Substitutions in an antibody Fv against a molybdopterin synthase subunit

The target was the molybdopterin synthase sulfur carrier subunit from Tissierellia, or possibly one domain of it.

Target sequence: MKVEVRYFATLRSKGIKKETIELPNEMQVSELLEKLNIKDEDVAILLVNGIITTSDTIIQDKDTISLFPPVGGG

Starting heavy (HC) and light (LC) chains, each numbered sequentially: VH: EVQLQQSGTVLARPGASVKMSCEASGYDFTDDTVHWVKQRPGQGLEWIGAIDLRRRKTSYIQKFKGKAKLTAVTSTTSVYMELSSLTNEDSAVYYCTLDDQEDDIEYWGQGTLVTVSA VL: EIVLTQSPVTLSVTPGDSVSLSCRASRDVLKALHWFQQTSHESPRLLIKYVYFRASGIPSRFSGSGSGTDFTLSINSVETEDFGMYFCQQSLNWTATFGGGTKLEIK

Predicted complex (target, then binder):
Amino acid sequence: MKVEVRYFATLRSKGIKKETIELPNEMQVSELLEKLNIKDEDVAILLVNGIITTSDTIIQDKDTISLFPPVGGG
Amino acid sequence: EVQLQQSGTVLARPGASVKMSCEASGYDFTDDTVHWVKQRPGQGLEWIGAIDLRRRKTSYIQKFKGKAKLTAVTSTTSVYMELSSLTNEDSAVYYCTLDDQEDDIEYWGQGTLVTVSA
Amino acid sequence: EIVLTQSPVTLSVTPGDSVSLSCRASRDVLKALHWFQQTSHESPRLLIKYVYFRASGIPSRFSGSGSGTDFTLSINSVETEDFGMYFCQQSLNWTATFGGGTKLEIK
Repeated sequence: MKVEVRYFATLRSKGIKKETIELPNEMQVSELLEKLNIKDEDVAILLVNGIITTSDTIIQDKDTISLFPPVGGG
Repeated sequence: EVQLQQSGTVLARPGASVKMSCEASGYDFTDDTVHWVKQRPGQGLEWIGAIDLRRRKTSYIQKFKGKAKLTAVTSTTSVYMELSSLTNEDSAVYYCTLDDQEDDIEYWGQGTLVTVSA
Repeated sequence: EIVLTQSPVTLSVTPGDSVSLSCRASRDVLKALHWFQQTSHESPRLLIKYVYFRASGIPSRFSGSGSGTDFTLSINSVETEDFGMYFCQQSLNWTATFGGGTKLEIK
């Protein structure tokens, strides 16, 4: 299955704004974040298909996952 | 840059239907969501609905279910909104918007004026 | 349906003043709260999405705060181009709604 991950603000530190990721099976967002080396605490707003949700949400084929970091000083 | 060009002013009679267009130029937006917004003169903004082009899914606020119909063509640089059973309450400017999340920009069309009069 | 109530309805200020505009939701919208500006007879433009994140090209004098049901748009040192209408929008579920708007006008 294929999903699109979209990165916002400081999560774009590698210069990547979005990427398509091929997954072998359905999994929780938390499992995807682990594969991407992104900690749960580094994501303050999680969207699946434009809807705010939590990292225990099951990812399905063609899902779009958007990741916003915590707002730090400034 | 992405530009959203909307179709021209519509003068319609009560009970008729109107179909208006929103065309993106400069980019292929087949993976984006297009939203539609109504603004009556002297009033605020009303969200009508959206079409998710990646997932081929539409959503509408309850007020506009059965009133508005959102469609897109298969090679989509264009999306459409059809309003049915027009009344004077449908006289407004209608905007389409596109959220380009890659560049943190939201594009708005120039608006289509619809005037419904007997 | 989620209702957004904006206050004040009108805010009269002198350029250089700092202001706060309120948006209150009828239920917890989490952080799915956005701010738009409409000046003159132009199309609205996005200022801030998801409470905190300024859209590209938006000056840093615009900032957002809040959570749950209470949200604030702050404008630090209002400039003449800032006068106009401000709307909040929520997008918690598969649909969205706008608030009634706040008019920012010159005193």

All structures and binding effects here are model predictions, and experiments might show otherwise.

The first variant, HC Asp104Ala, replaced a CDR-H3 residue that formed a salt bridge with target Arg12. The predicted loss was large. No reliable pose emerged, but alanine cannot pair with arginine, so that bridge was probably an anchor.

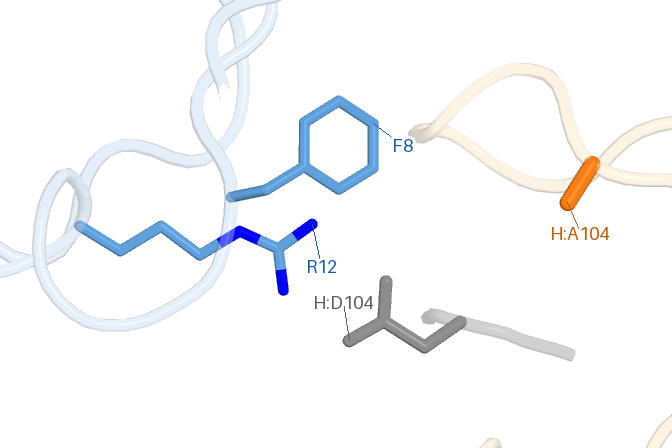
HC Asp104Ala overlaid on the starting pose near target Phe8 and Arg12, with the old side chain gray, the new orange and target residues blue. Each close-up shows one of several predicted models, with close polar atoms joined by dashes; some don't hold up in repeat predictions, and the text doesn't count them.

HC Arg54Asp came with LC Tyr52Phe. In CDR-H2, Arg54 had lain against target Lys62 and hydrogen-bonded to its backbone; in CDR-L2, Tyr52 had touched target Val71. Predicted affinity was lower. The pose was uncertain, though aspartate cannot donate arginine's hydrogen bond and may have been the problem.

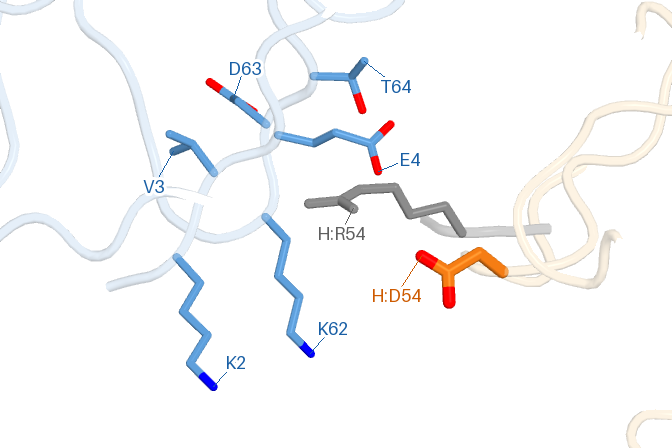
HC Arg54Asp near target Lys62, Asp63 and Thr64.

Next came HC Glu102Gln, HC Asp104His and LC Phe53Met. Glu102 had a salt bridge to target Lys18 and a backbone hydrogen bond to Lys17, Asp104 held target Arg12, and Phe53 covered target Ala9, Phe68, Pro69 and Val71. The variant was predicted to bind far worse and could not be placed reliably. Losing the charge at HC 104 might alone explain that.

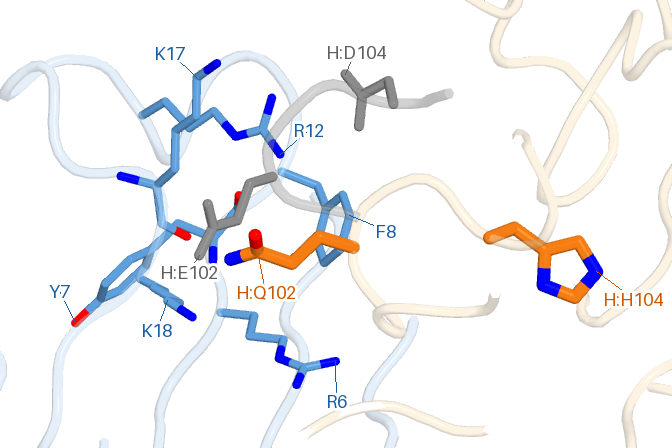
HC Glu102Gln and Asp104His overlaid on the starting pose near target Arg12, Lys17 and Lys18.

LC Lys49Arg and LC Tyr50Phe altered a framework lysine resting on target Phe8 and a tyrosine against target Leu47 and Phe68. Predicted affinity was essentially unchanged, so neither was kept. Arg49 met target Phe68 instead, while Phe50 added target Ile45 and Ile52. The tyrosine hydroxyl seemed dispensable on this nonpolar patch.

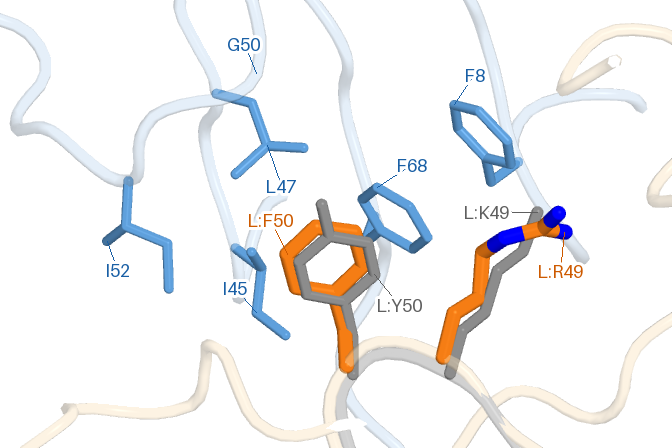
LC Tyr50Phe and Lys49Arg near target Phe8, Ile45, Leu47, Ile52 and Phe68.

LC Lys31Arg changed a CDR-L1 residue touching target Ile45, while LC Tyr50Ser replaced the ring over target Leu47 and Phe68. A large predicted loss followed, with no dependable pose. Small, polar serine plausibly left the patch uncovered, although the arginine may have contributed.

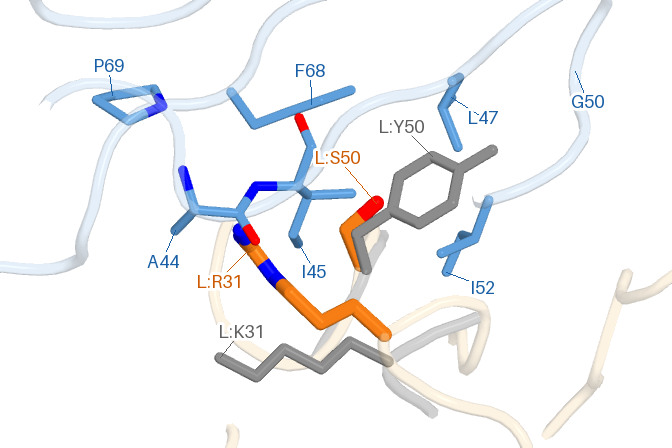
LC Lys31Arg and Tyr50Ser overlaid on the starting pose near target Ile45, Leu47 and Phe68.

HC Arg54Tyr and HC Glu102Tyr put rings at the positions contacting target Lys62 and target Lys17 and Lys18, respectively. The pair was predicted to bind worse. Its pose was too uncertain to reveal which tyrosine fitted poorly.

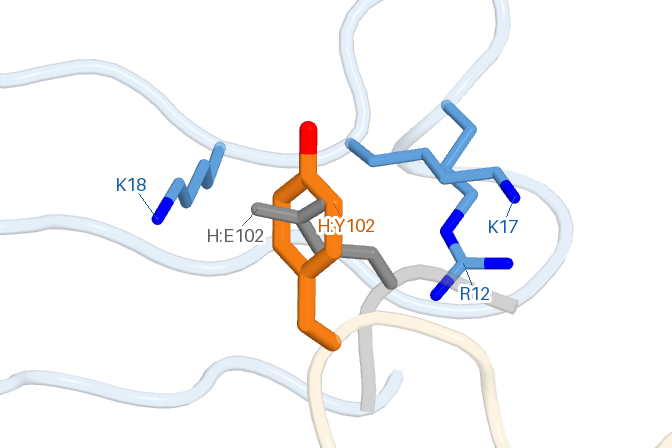
HC Glu102Tyr near target Arg12, Lys17 and Lys18.

Another variant combined HC Asp31Ser, LC Tyr50Trp and LC Tyr52Ser. Asp31, in CDR-H1, had a backbone hydrogen bond with target Arg6 and sat near the like-charged Glu4; the tyrosines covered target Leu47, Phe68 and Val71. Predicted affinity fell, again without a trustworthy pose. Tryptophan may have been too bulky, or serine too small to cover Val71.

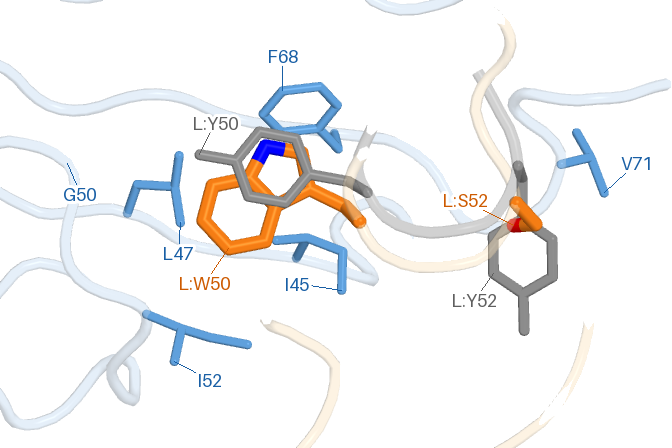
LC Tyr50Trp and Tyr52Ser near target Leu47, Phe68 and Val71.

LC Trp94Tyr changed a CDR-L3 ring lying against target Asn49 and Ile51. It brought a predicted gain and became the current lead. Tyrosine kept only the Ile51 contact, so added contact was not the explanation; perhaps the smaller ring was easier to accommodate.

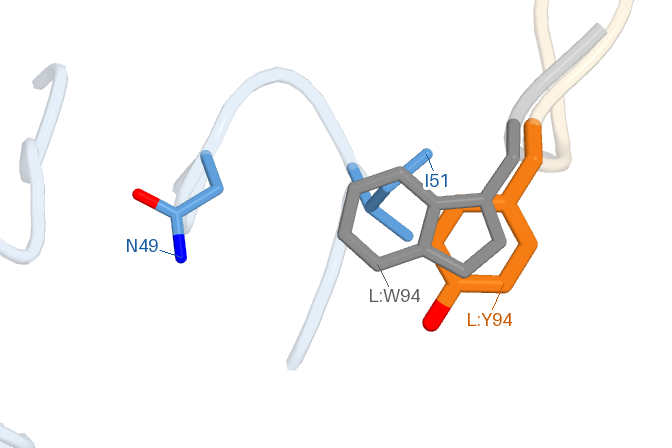
LC Trp94Tyr near target Asn49 and Ile51.

HC Arg54Ser, HC Asp104Glu and LC Phe53Leu were tried on that lead. Arg54 now hydrogen-bonded to target Thr64 as well as Lys62, Asp104 paired with target Arg12, and Phe53 covered the patch around target Pro69. Predicted affinity was far lower, and the pose was unresolved. Glutamate retained the charge, so its extra length, the lost hydrogen bonds or the missing ring could each have mattered.

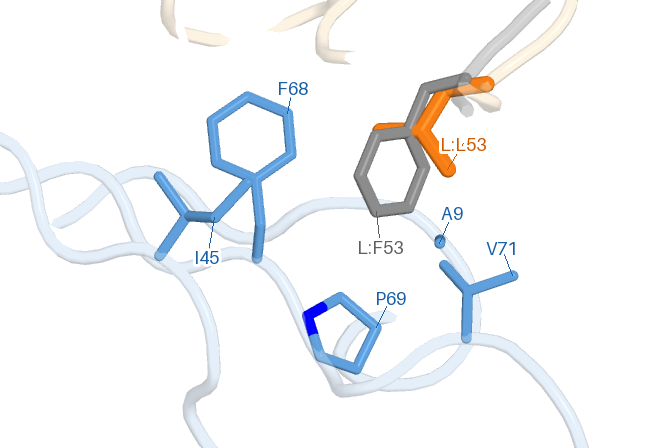
LC Phe53Leu overlaid on the lead's pose near target Ala9, Phe68, Pro69 and Val71.

HC Arg54Gln, LC Lys49Arg and LC Leu92Phe replaced residues contacting target Lys62 and Thr64, target Phe8 and, faintly, target Ile51. The result was a predicted loss. Arg49 moved to target Phe68 and Phe92 reached target Ile52, but Gln54 only grazed its former partners. Since Lys49Arg had appeared harmless earlier, the lost HC 54 hydrogen bonds were a likely cause.

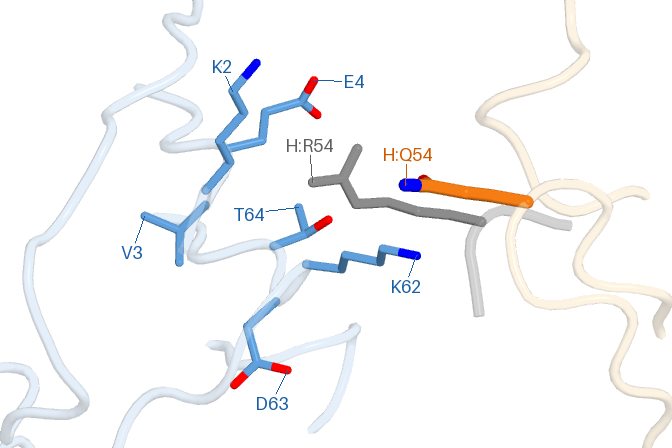
HC Arg54Gln near target Lys62 and Thr64.

HC Glu102Val removed the glutamate paired with target Lys18, and LC Lys31His changed the lysine on target Ile45. This variant was predicted to bind better and became the current lead. Val102 nestled against target Lys17 and Lys18 and made a backbone hydrogen bond with Arg12, while His31 retained Ile45. Lysine's long hydrocarbon stem can suit a nonpolar neighbor, which may have offset the lost salt bridge, though neither substitution was tested alone.

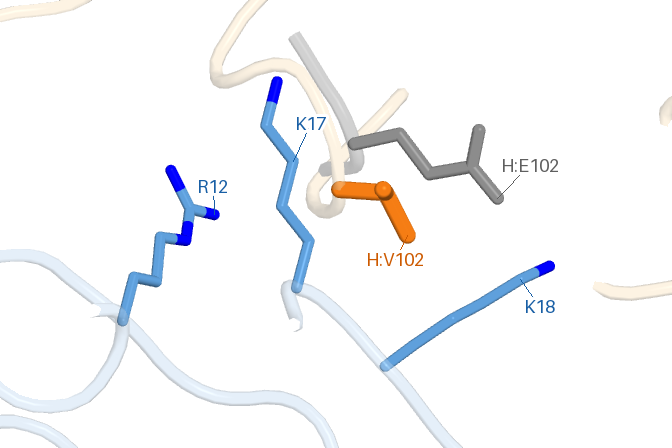
HC Glu102Val near target Arg12, Lys17 and Lys18.

LC Val29Ile, Leu92Tyr and Tyr94Gly followed. Val29 had no steady contact, Leu92 brushed target Ile51, and Tyr94 lay against it. Predicted affinity was higher, and all three were carried forward. Ile29 only skimmed target Ile52, Tyr92 and Gly94 only skimmed Ile51, and HC Arg54 lost its bond to target Thr64. These contacts did not explain the gain, but LC 94 apparently needed no ring.

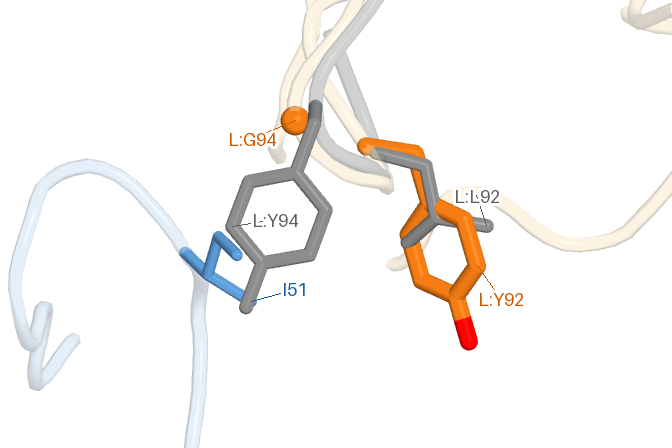
LC Tyr94Gly and Leu92Tyr near target Ile51.

HC Gln101Glu altered a glutamine that lay on target Arg6 and Phe8, hydrogen-bonding to Arg6 and, through backbone, to Arg12. Predicted binding stayed about the same, and the current lead stood. Glutamate formed a salt bridge with Arg6 and a hydrogen bond to target Ser66, while HC Arg54 gained bonds to target Asp63 and Thr64. The cost of stripping water from a charge may have canceled these additions.

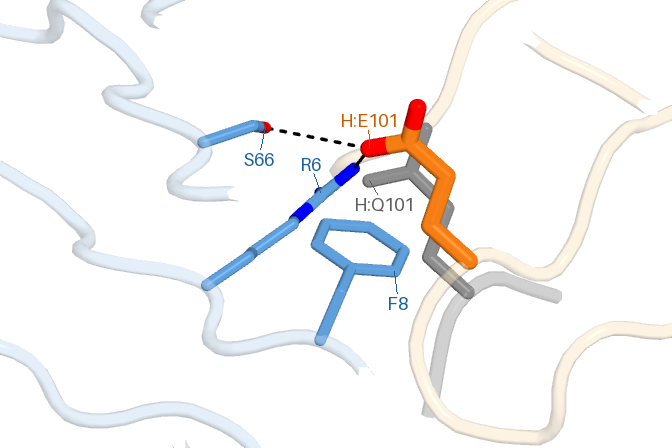
HC Gln101Glu near target Arg6, Phe8 and Ser66.

HC Asp32Leu and HC Arg54Ser replaced an aspartate paired with target Arg6 and the arginine on target Lys62. The variant was predicted to bind worse. Neither new residue held a steady contact, and HC Arg55 left target Asn49 to bond with the Lys62 backbone. That shift probably could not compensate for two lost polar attachments.

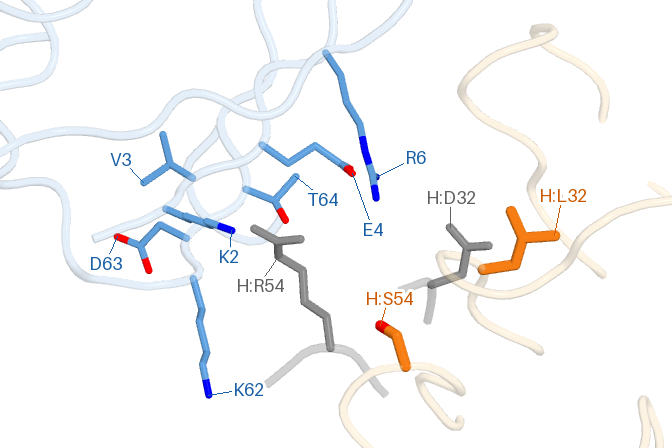
HC Arg54Ser and Asp32Leu near target Arg6, Lys62 and Thr64.

HC Gln101Glu, at the site facing target Arg6 and Phe8, returned alongside LC Tyr50Ile, which replaced the ring on target Leu47 and Phe68. A predicted gain made this the current lead. Glu101 and HC Arg54 repeated their added bonds, Ile50 reached target Ile45 besides Leu47 and Phe68, and LC Lys49 left target Phe8. Because Gln101Glu alone had been neutral, isoleucine probably made the difference, perhaps together with it, by fitting its branched side chain to the nonpolar patch.

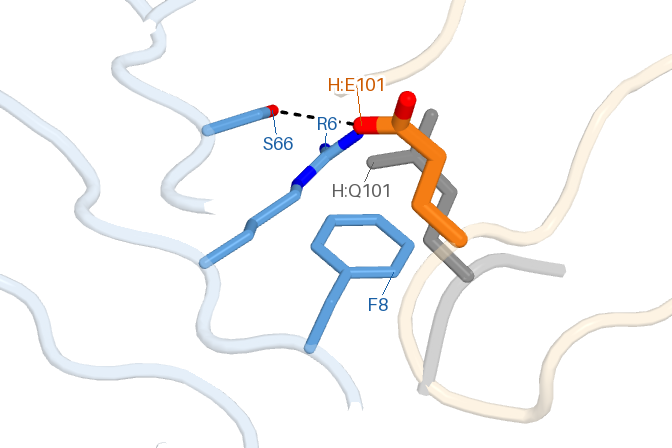
HC Gln101Glu near target Arg6, Phe8 and Ser66.

That variant was the best overall, with a confidently modelled interface and predicted affinity far above the start. It carried HC Gln101Glu and Glu102Val, with LC Val29Ile, Lys31His, Tyr50Ile, Leu92Tyr and Tyr94Gly.

Final sequences: VH: EVQLQQSGTVLARPGASVKMSCEASGYDFTDDTVHWVKQRPGQGLEWIGAIDLRRRKTSYIQKFKGKAKLTAVTSTTSVYMELSSLTNEDSAVYYCTLDDEVDDIEYWGQGTLVTVSA VL: EIVLTQSPVTLSVTPGDSVSLSCRASRDILHALHWFQQTSHESPRLLIKIVYFRASGIPSRFSGSGSGTDFTLSINSVETEDFGMYFCQQSYNGTATFGGGTKLEIK

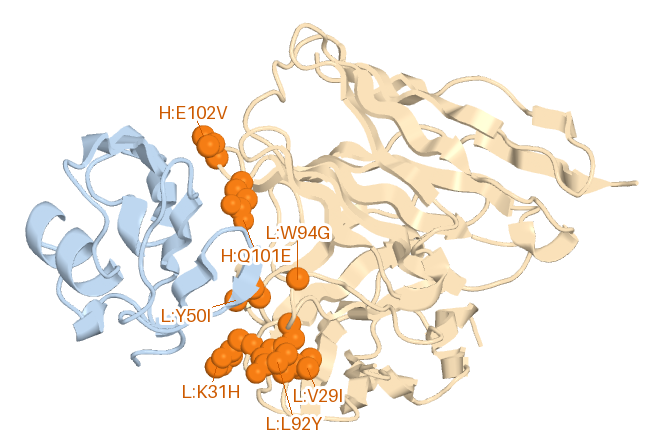
The final complex, with the target pale blue, the binder pale orange and side chains that differ from the start as orange spheres.

The predictions favored acidic residues facing the target's basic ones: above all HC Asp104 at Arg12, with HC Asp32 at Arg6 and the untested HC Asp103 at Lys17. HC 101 accepted glutamine or glutamate, and HC 102 accommodated valine against the target lysines. Arginine looked preferable at HC 54, bonding around target Lys62, since every variant replacing it brought a predicted loss.

On the target's nonpolar face, the predictions favored isoleucine at LC 50 over Ile45, Leu47 and Phe68, and keeping LC Tyr52 and Phe53 around Pro69 and Val71. They argued against removing the HC 104 charge and against tryptophan at LC 94. Serine or tryptophan at LC 50 also looked unfavorable, though that evidence, like much here, came from combined substitutions.